Side-chain replacements in a minibinder against a DUF4258 protein

The target was a DUF4258 domain-containing protein from Planctomycetia, and the sequence used may represent a single domain of it.

Target sequence: MTRLPRYNFRTIPSQDVVGGMVTLFQKIRHSVIRNEYLIGFHAAERLEQRGIMEWQAVEGLIGGSLLEERPDARPNALVEVLQVLPDGTEFKAVWAYLKKSETAKLVTVHFFDGCSPWH

The starting binder had 70 residues: MDKFTQEKVDKIREMAKKFPNDPEAIKTYNEFLAFVKKIQAMGLSKEEYEEAIENLHNDYAIFFEYLADQ

Here is the predicted structure of the unmutated complex.
């Protein structure tokens, strides 16, 4: 939206939509940045079992890597995000977008240490 | 048990049955049941109770759908 003020010597209005397409993942990240998120029952239980504070999972979304978008998921559209804890532990987070309230919901987390994907 | 809650429990049970030998699925189903009992004991109004059960159901249903897609 906003160009830096140093660029405003050109008063041409920004009417561009370039790079302004908002993906599902961007909507979820925006909601989290605005502190508009919920932690679901399942996710909360999985975080508690590992002694992970909710803020660690929430903060990890900002730098997370999109794995998949499921815009047709019911009841709400979902994304799967690869996130990393401060200690380097990777996990997959499933986030829902509650369109009506523009709120992100952490639905579940999955840690890879219980199974070898190769065996 | 009331019909609303039984329907939600039945739906989760059917999802969990698809993974009869998966310890994580069994654990998850038992956690779901424990949460149902906890919510029933909270003395909520009907509207609050049904919202809590619906949210709990949806969160656990999404987990089982994710597990099925693996």
């Amino acid at each position: 939206m906003t160009r830096l003020p140093r660029y405003n010597f050109r008063t041409i209005p920004s009417q561009d939509v370039v790079g302004g397409m908002v993906t599902l993942f961007q909507k979820i990240r925006h909601s989290v940045i605005r502190n508009e998120y919920l932690i679901g029952f399942h996710a909360a239980e999985r975080l508690e079992q590992r002694g992970i504070m909710e803020w660690q999972a929430v903060e990890g979304l900002i730098g997370g890597s999109l794995l998949e978008e499921r815009p047709d998921a019911r009841p709400n559209a979902l994304v799967e995000v690869l996130q990393v804890l401060p200690d380097g532990t990777e996990f997959k987070a499933v986030w829902a977008y509650l369109k009506k309230s523009e709120t992100a919901k952490l639905v579940t987390v999955h840690f890879f240490d219980g199974c070898s994907p190769w065996h | 048990m009331d019909k609303f809650t039984q329907e939600k429990v039945d739906k989760i049970r059917e999802m969990a049955k698809k993974f009869p030998n998966d310890p994580e699925a069994i654990k998850t189903y038992n956690e779901f049941l424990a949460f149902v009992k906890k919510i029933q004991a909270m003395g909520l109004s009907k509207e609050e109770y049904e919202e809590a059960i619906e949210n709990l159901h949806n969160d656990y249903a999404i987990f089982f759908e994710y597990l099925a897609d693996q």

The site on the target comprised helical residues F41, H42, E45, R46 and Q49, strand residues including R70, E80, V94, K105 and V107, and nearby loops. The binder faced it with its second and third helices. All structures and effects on binding described here were inferred by computation, not observed. Each design was made from, and compared with, the best one so far, called the working design.

The first design changed D to I at position 59, in the binder's third helix. D59 lay against target G40 and F41, hydrogen-bonded to the F41 backbone and formed a salt bridge with target K105. Computed binding went down sharply, and no reliable bound arrangement emerged. Isoleucine can make neither polar interaction, which probably explained the loss.

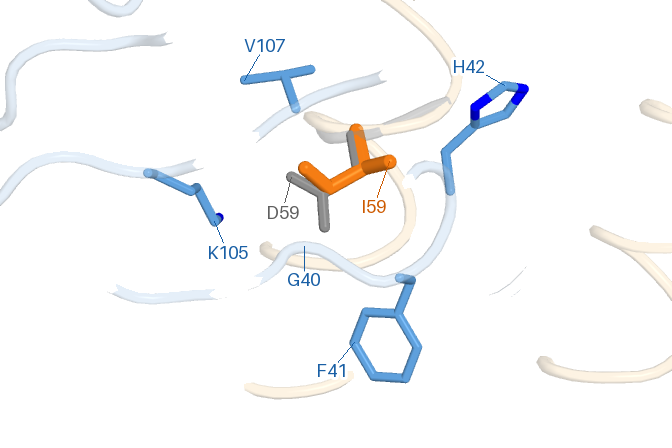
D to I at position 59 near target G40, F41 and K105, with the old side chain gray, the new one orange and target residues blue. Here and below, any dashes link polar atoms that lie close in one sampled model; some don't hold up in repeat predictions, and the text doesn't count them.

The next design combined F to V at position 35, in the second helix, with D to Y at position 59. F35 had rested on target F41 and E45, while D59 had linked the F41 backbone and K105. The pair was predicted to destabilize the complex greatly, and the binder could not be placed with confidence. Reduced packing, the missing charge or both could have been responsible.

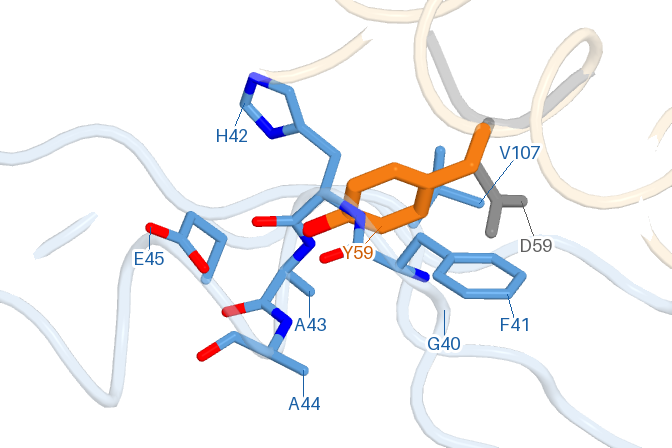
D to Y at position 59, with target G40, F41 and H42.

In the third helix, L to M at position 56 was paired with Y to N at position 66. L56 had touched target F41, and Y66 had covered target E80 and V94. This design was predicted to bind much more weakly and gave no dependable structure. Methionine is more flexible than leucine and asparagine far smaller than tyrosine, so either patch may have loosened.

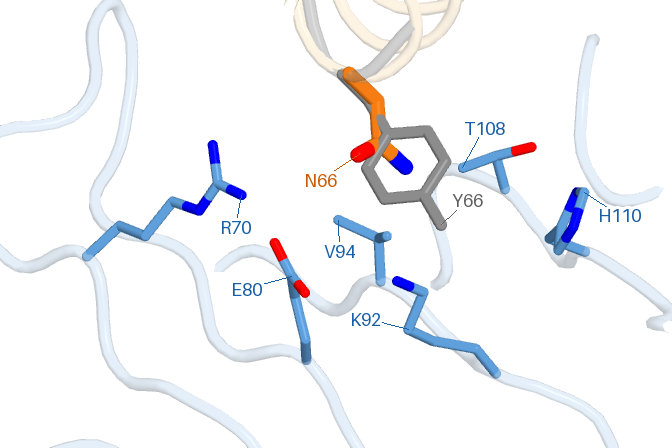
Y to N at position 66, with target E80, K92 and V94.

A single replacement, F to H at position 35, altered the ring that lay against target F41 and E45. Computed binding fell steeply, leaving the new contacts uncertain. In this background, the more polar histidine may have given F41 too little hydrophobic cover.

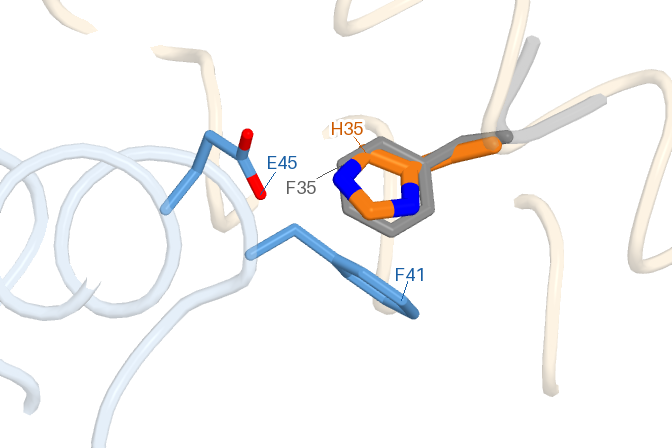
F to H at position 35, with target F41 and E45.

Another design changed D to W at position 59, the partner of target K105 and the F41 backbone. Much weaker binding was predicted, with no well-defined complex. The large, uncharged ring probably fitted poorly where a compact carboxylate had been.

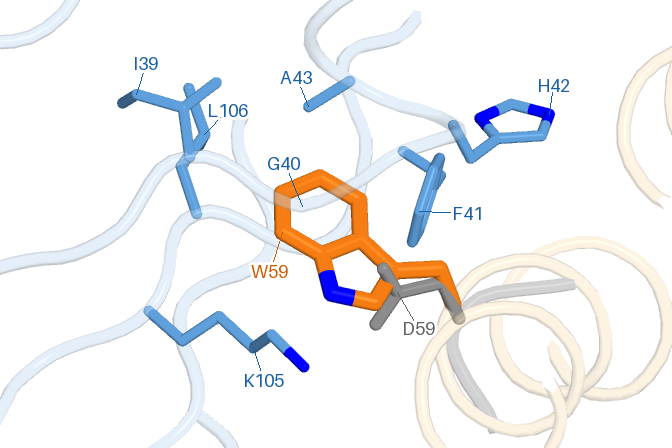
D to W at position 59, with target G40, F41, H42 and K105.

Still on the starting sequence, A to L at position 52 replaced a third-helix residue that only grazed target F41. Computed binding went up. L52 packed against F41, and binder N58 and I62 gained contacts with target P75 and L78, respectively. The longer nonpolar side chain likely buried aromatic surface that alanine could hardly reach. This became the working design.

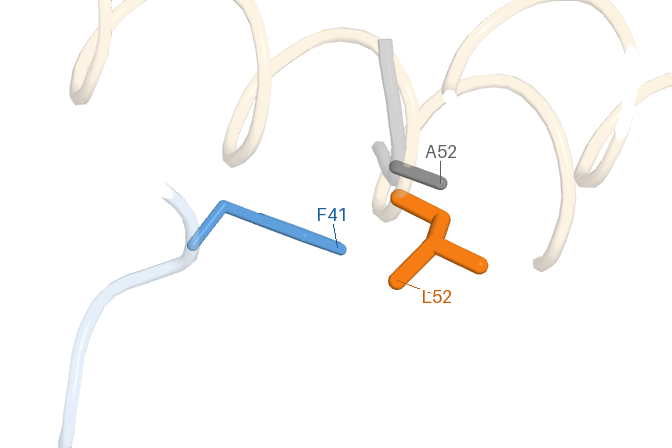
A to L at position 52, with target F41.

The following replacement was D to E at position 59, where aspartate now touched target G40 and still bonded to the F41 backbone and K105. It was predicted to destabilize the complex. E59 touched target G40, F41 and K105 and hydrogen-bonded to the backbone of F41 and H42, but lacked the salt bridge. Although some contacts formed elsewhere, target R46 lost its hydrogen bond to binder T28 and its salt bridge to binder E31. The extra methylene appeared to shift the interface, suggesting that length mattered as well as charge.

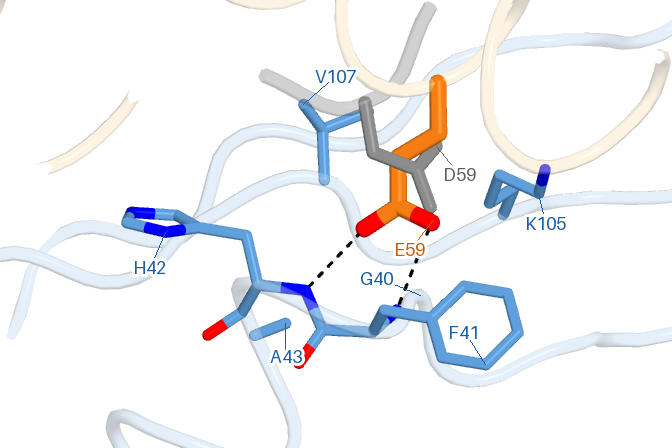
D to E at position 59, with target G40, F41, H42 and K105.

F to M at position 35 was then combined with F to Y at position 63, in the third helix. The two phenylalanines had contacted target F41 and H42, respectively. The design was predicted to bind more weakly. M35 still met F41, and Y63 touched both H42 and target T108, so the contacts did not explain the decline.

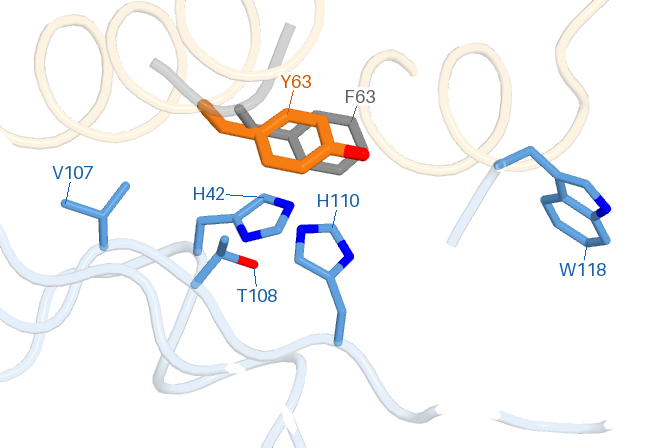
F to Y at position 63, with target H42, T108 and W118.

With D to P at position 59, the next design again replaced the residue bonded to target K105 and the F41 backbone. Computed binding dropped a long way, and no trustworthy placement was found. Proline removed the carboxylate and may also have distorted the helix.

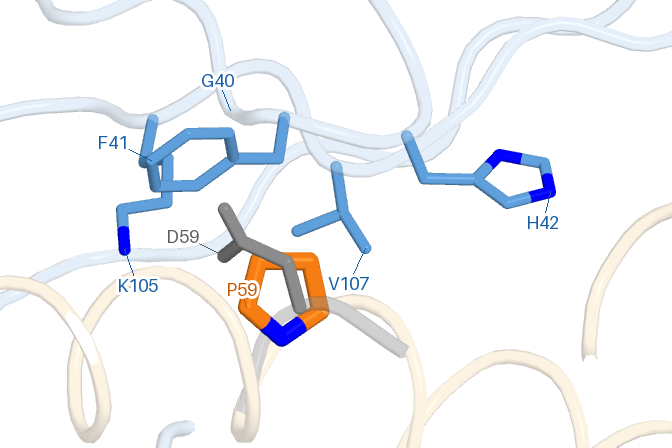
D to P at position 59, with target G40, F41 and K105.

L to Y at position 56 came together with D to L at position 69, near the binder's C terminus. L56 had leaned on target F41, and D69 had formed a salt bridge with target R70. A large destabilization was predicted, with the bound geometry unresolved. Tyrosine may have crowded F41, and leucine could not pair with the arginine, but the two effects could not be separated.

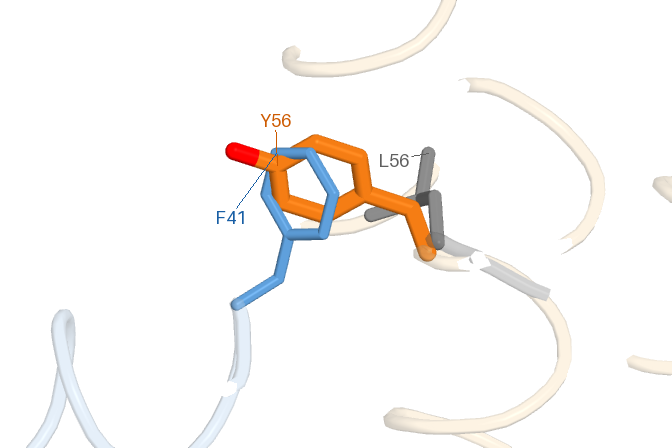
L to Y at position 56, with target F41.

The next design joined F to H at position 35 with I to T at position 62, in the third helix. F35 had touched target F41, and I62 had contacted target P75, L78 and V107. It was predicted to bind much more tightly and became the working design. H35 hydrogen-bonded to target E45, while T62 kept the P75 and V107 contacts. Binder T28 gained packing and a hydrogen bond with target H42, binder D59 regained packing with F41, and binder N58 lost its contact with P75.

The same histidine had sharply lowered computed binding in the starting design. Possibly L52 now covered F41 well enough to free position 35 for a polar role, or the smaller T62 let the helices settle differently. Neither replacement could be credited alone.

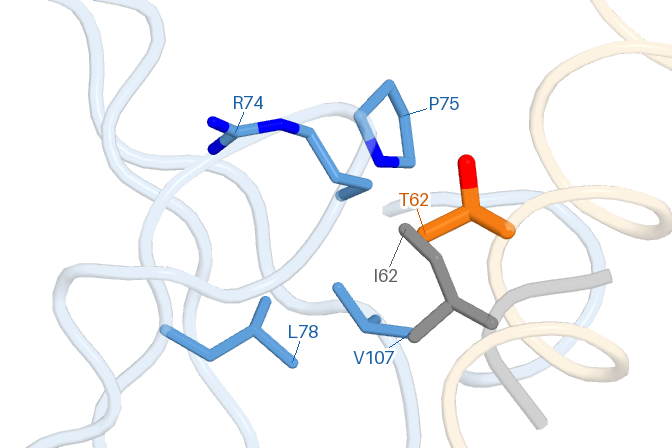
I to T at position 62, with target P75, L78 and V107.

T to Q at position 28, in the second helix, was tested with F to L at position 63. T28 had hydrogen-bonded to target H42 and R46, and F63 had sat against target H42, T108 and W118. Computed binding went far down, without a credible model of the complex. Both replacements altered partners of H42, where glutamine may have been too long or leucine a poor substitute for a flat ring.

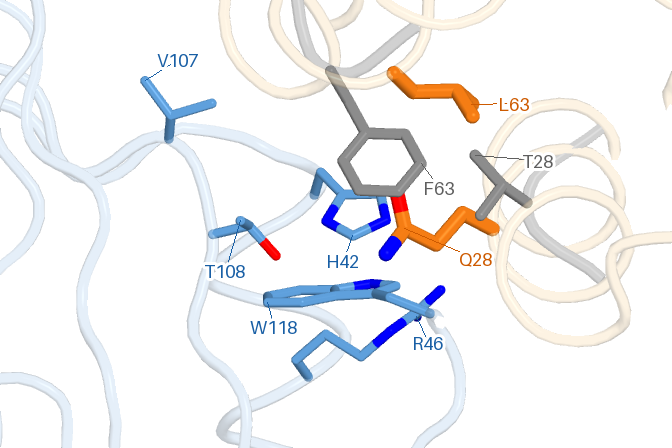
F to L at position 63 and T to Q at position 28, with target H42, R46, T108 and W118.

Two neighbors changed next, D to A at position 59 and Y to H at position 60. D59 had engaged target G40, F41 and K105, and Y60 had lain across target F41 and H42. The pair was predicted to destabilize the complex severely, and its contacts could not be assigned. Loss of the carboxylate was a likely cause, given the earlier designs, though the smaller ring at position 60 may have contributed.

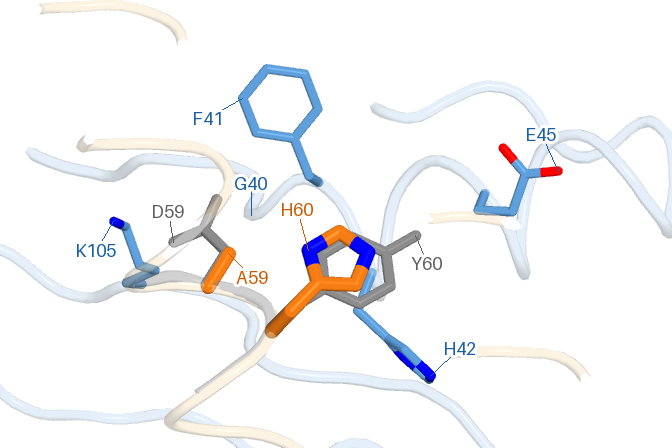
D to A at position 59 and Y to H at position 60, with target F41, H42 and K105.

L to A at position 56 was paired with F to Y at position 63. L56 had contacted target F41, and F63 had contacted target H42, T108 and W118. The prediction was for far weaker binding, with an uncertain binder position. Alanine probably left a gap beside F41. Y63 had now appeared in two designs with lower computed binding, but never by itself.

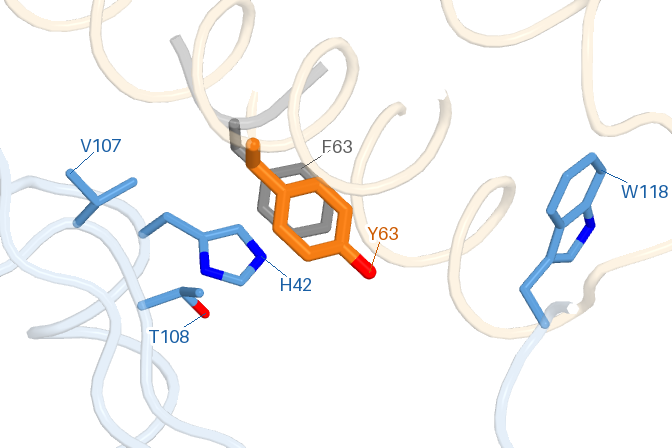
F to Y at position 63, with target H42, V107, T108 and W118.

In the binder's second helix, A to S at position 41 replaced a residue with no consistent target contact. The replacement was predicted to stabilize the complex and was carried into the working design. Binder S41 likewise made no lasting contact, and binder F63 no longer touched target W118. These contacts did not account for the gain, which may have been indirect.

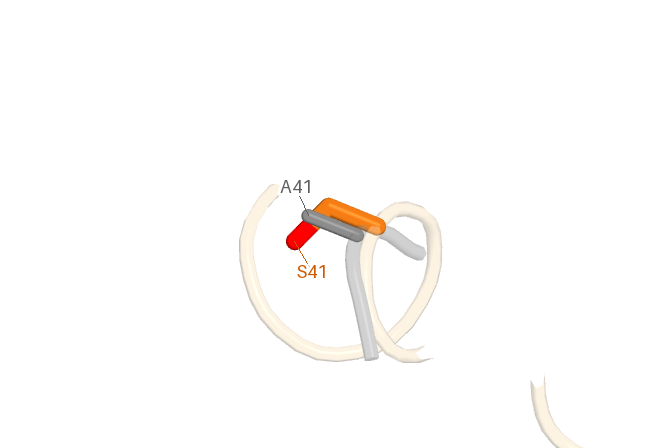
A to S at binder position 41, with no target residue close enough to be drawn.

K to V at position 27 changed a second-helix lysine that hydrogen-bonded to target Q49 and lay against target R46, close to its like charge. Computed binding went down greatly, and no reliable complex was obtained. The lysine's reach and hydrogen bond may have outweighed any repulsion, and the short, branched valine also tends to be less favorable in a helix.

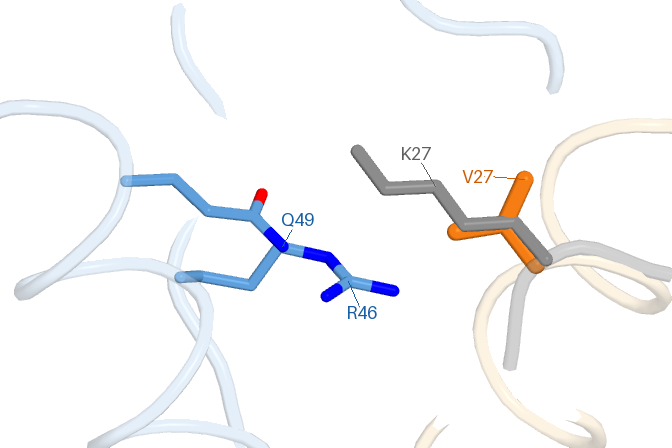
K to V at position 27, with target R46 and Q49.

The best design overall carried F to H at position 35, A to S at position 41, A to L at position 52 and I to T at position 62. It was predicted to bind much more tightly than the start, with a confidently modelled interface.

Final sequence: MDKFTQEKVDKIREMAKKFPNDPEAIKTYNEFLAHVKKIQSMGLSKEEYEELIENLHNDYATFFEYLADQ

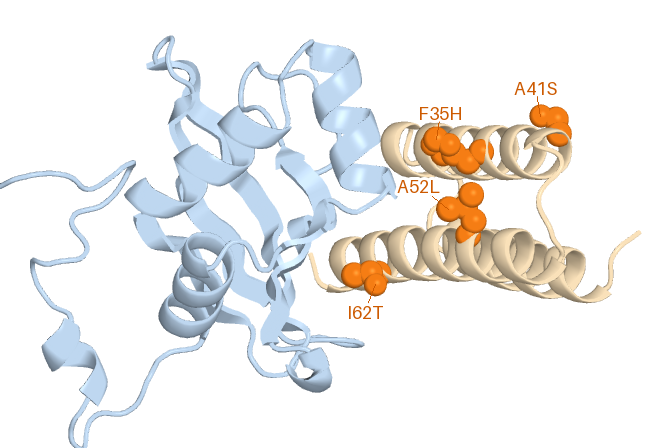
The whole final complex, with the target pale blue, the binder pale orange and side chains that differ from the start as orange spheres.

Taken together, the predictions most clearly favored aspartate at binder position 59, bridging target K105 and the F41 backbone. They also favored enclosing target F41 with leucines at positions 52 and 56, and keeping the binder's aromatic Y60 and F63 against target H42. Histidine at position 35, bonded to target E45, was favored in the company of binder L52 and the small T62, while serine at position 41 helped without a steady contact. Polar residues completed the modelled interface: binder E24, K27, T28 and E31 gathered around target H42, R46 and Q49, binder Y66 hydrogen-bonded to target E80 and K92, and binder D69 paired with target R70.

The predictions argued against replacing D59, even with glutamate, against valine at position 27, and against introducing H35 alone into the starting design. Designs that altered binder T28, L56, Y60, F63, Y66 or D69 also lost computed binding, although each of those positions was changed only as part of a pair, so its individual requirements remained less certain.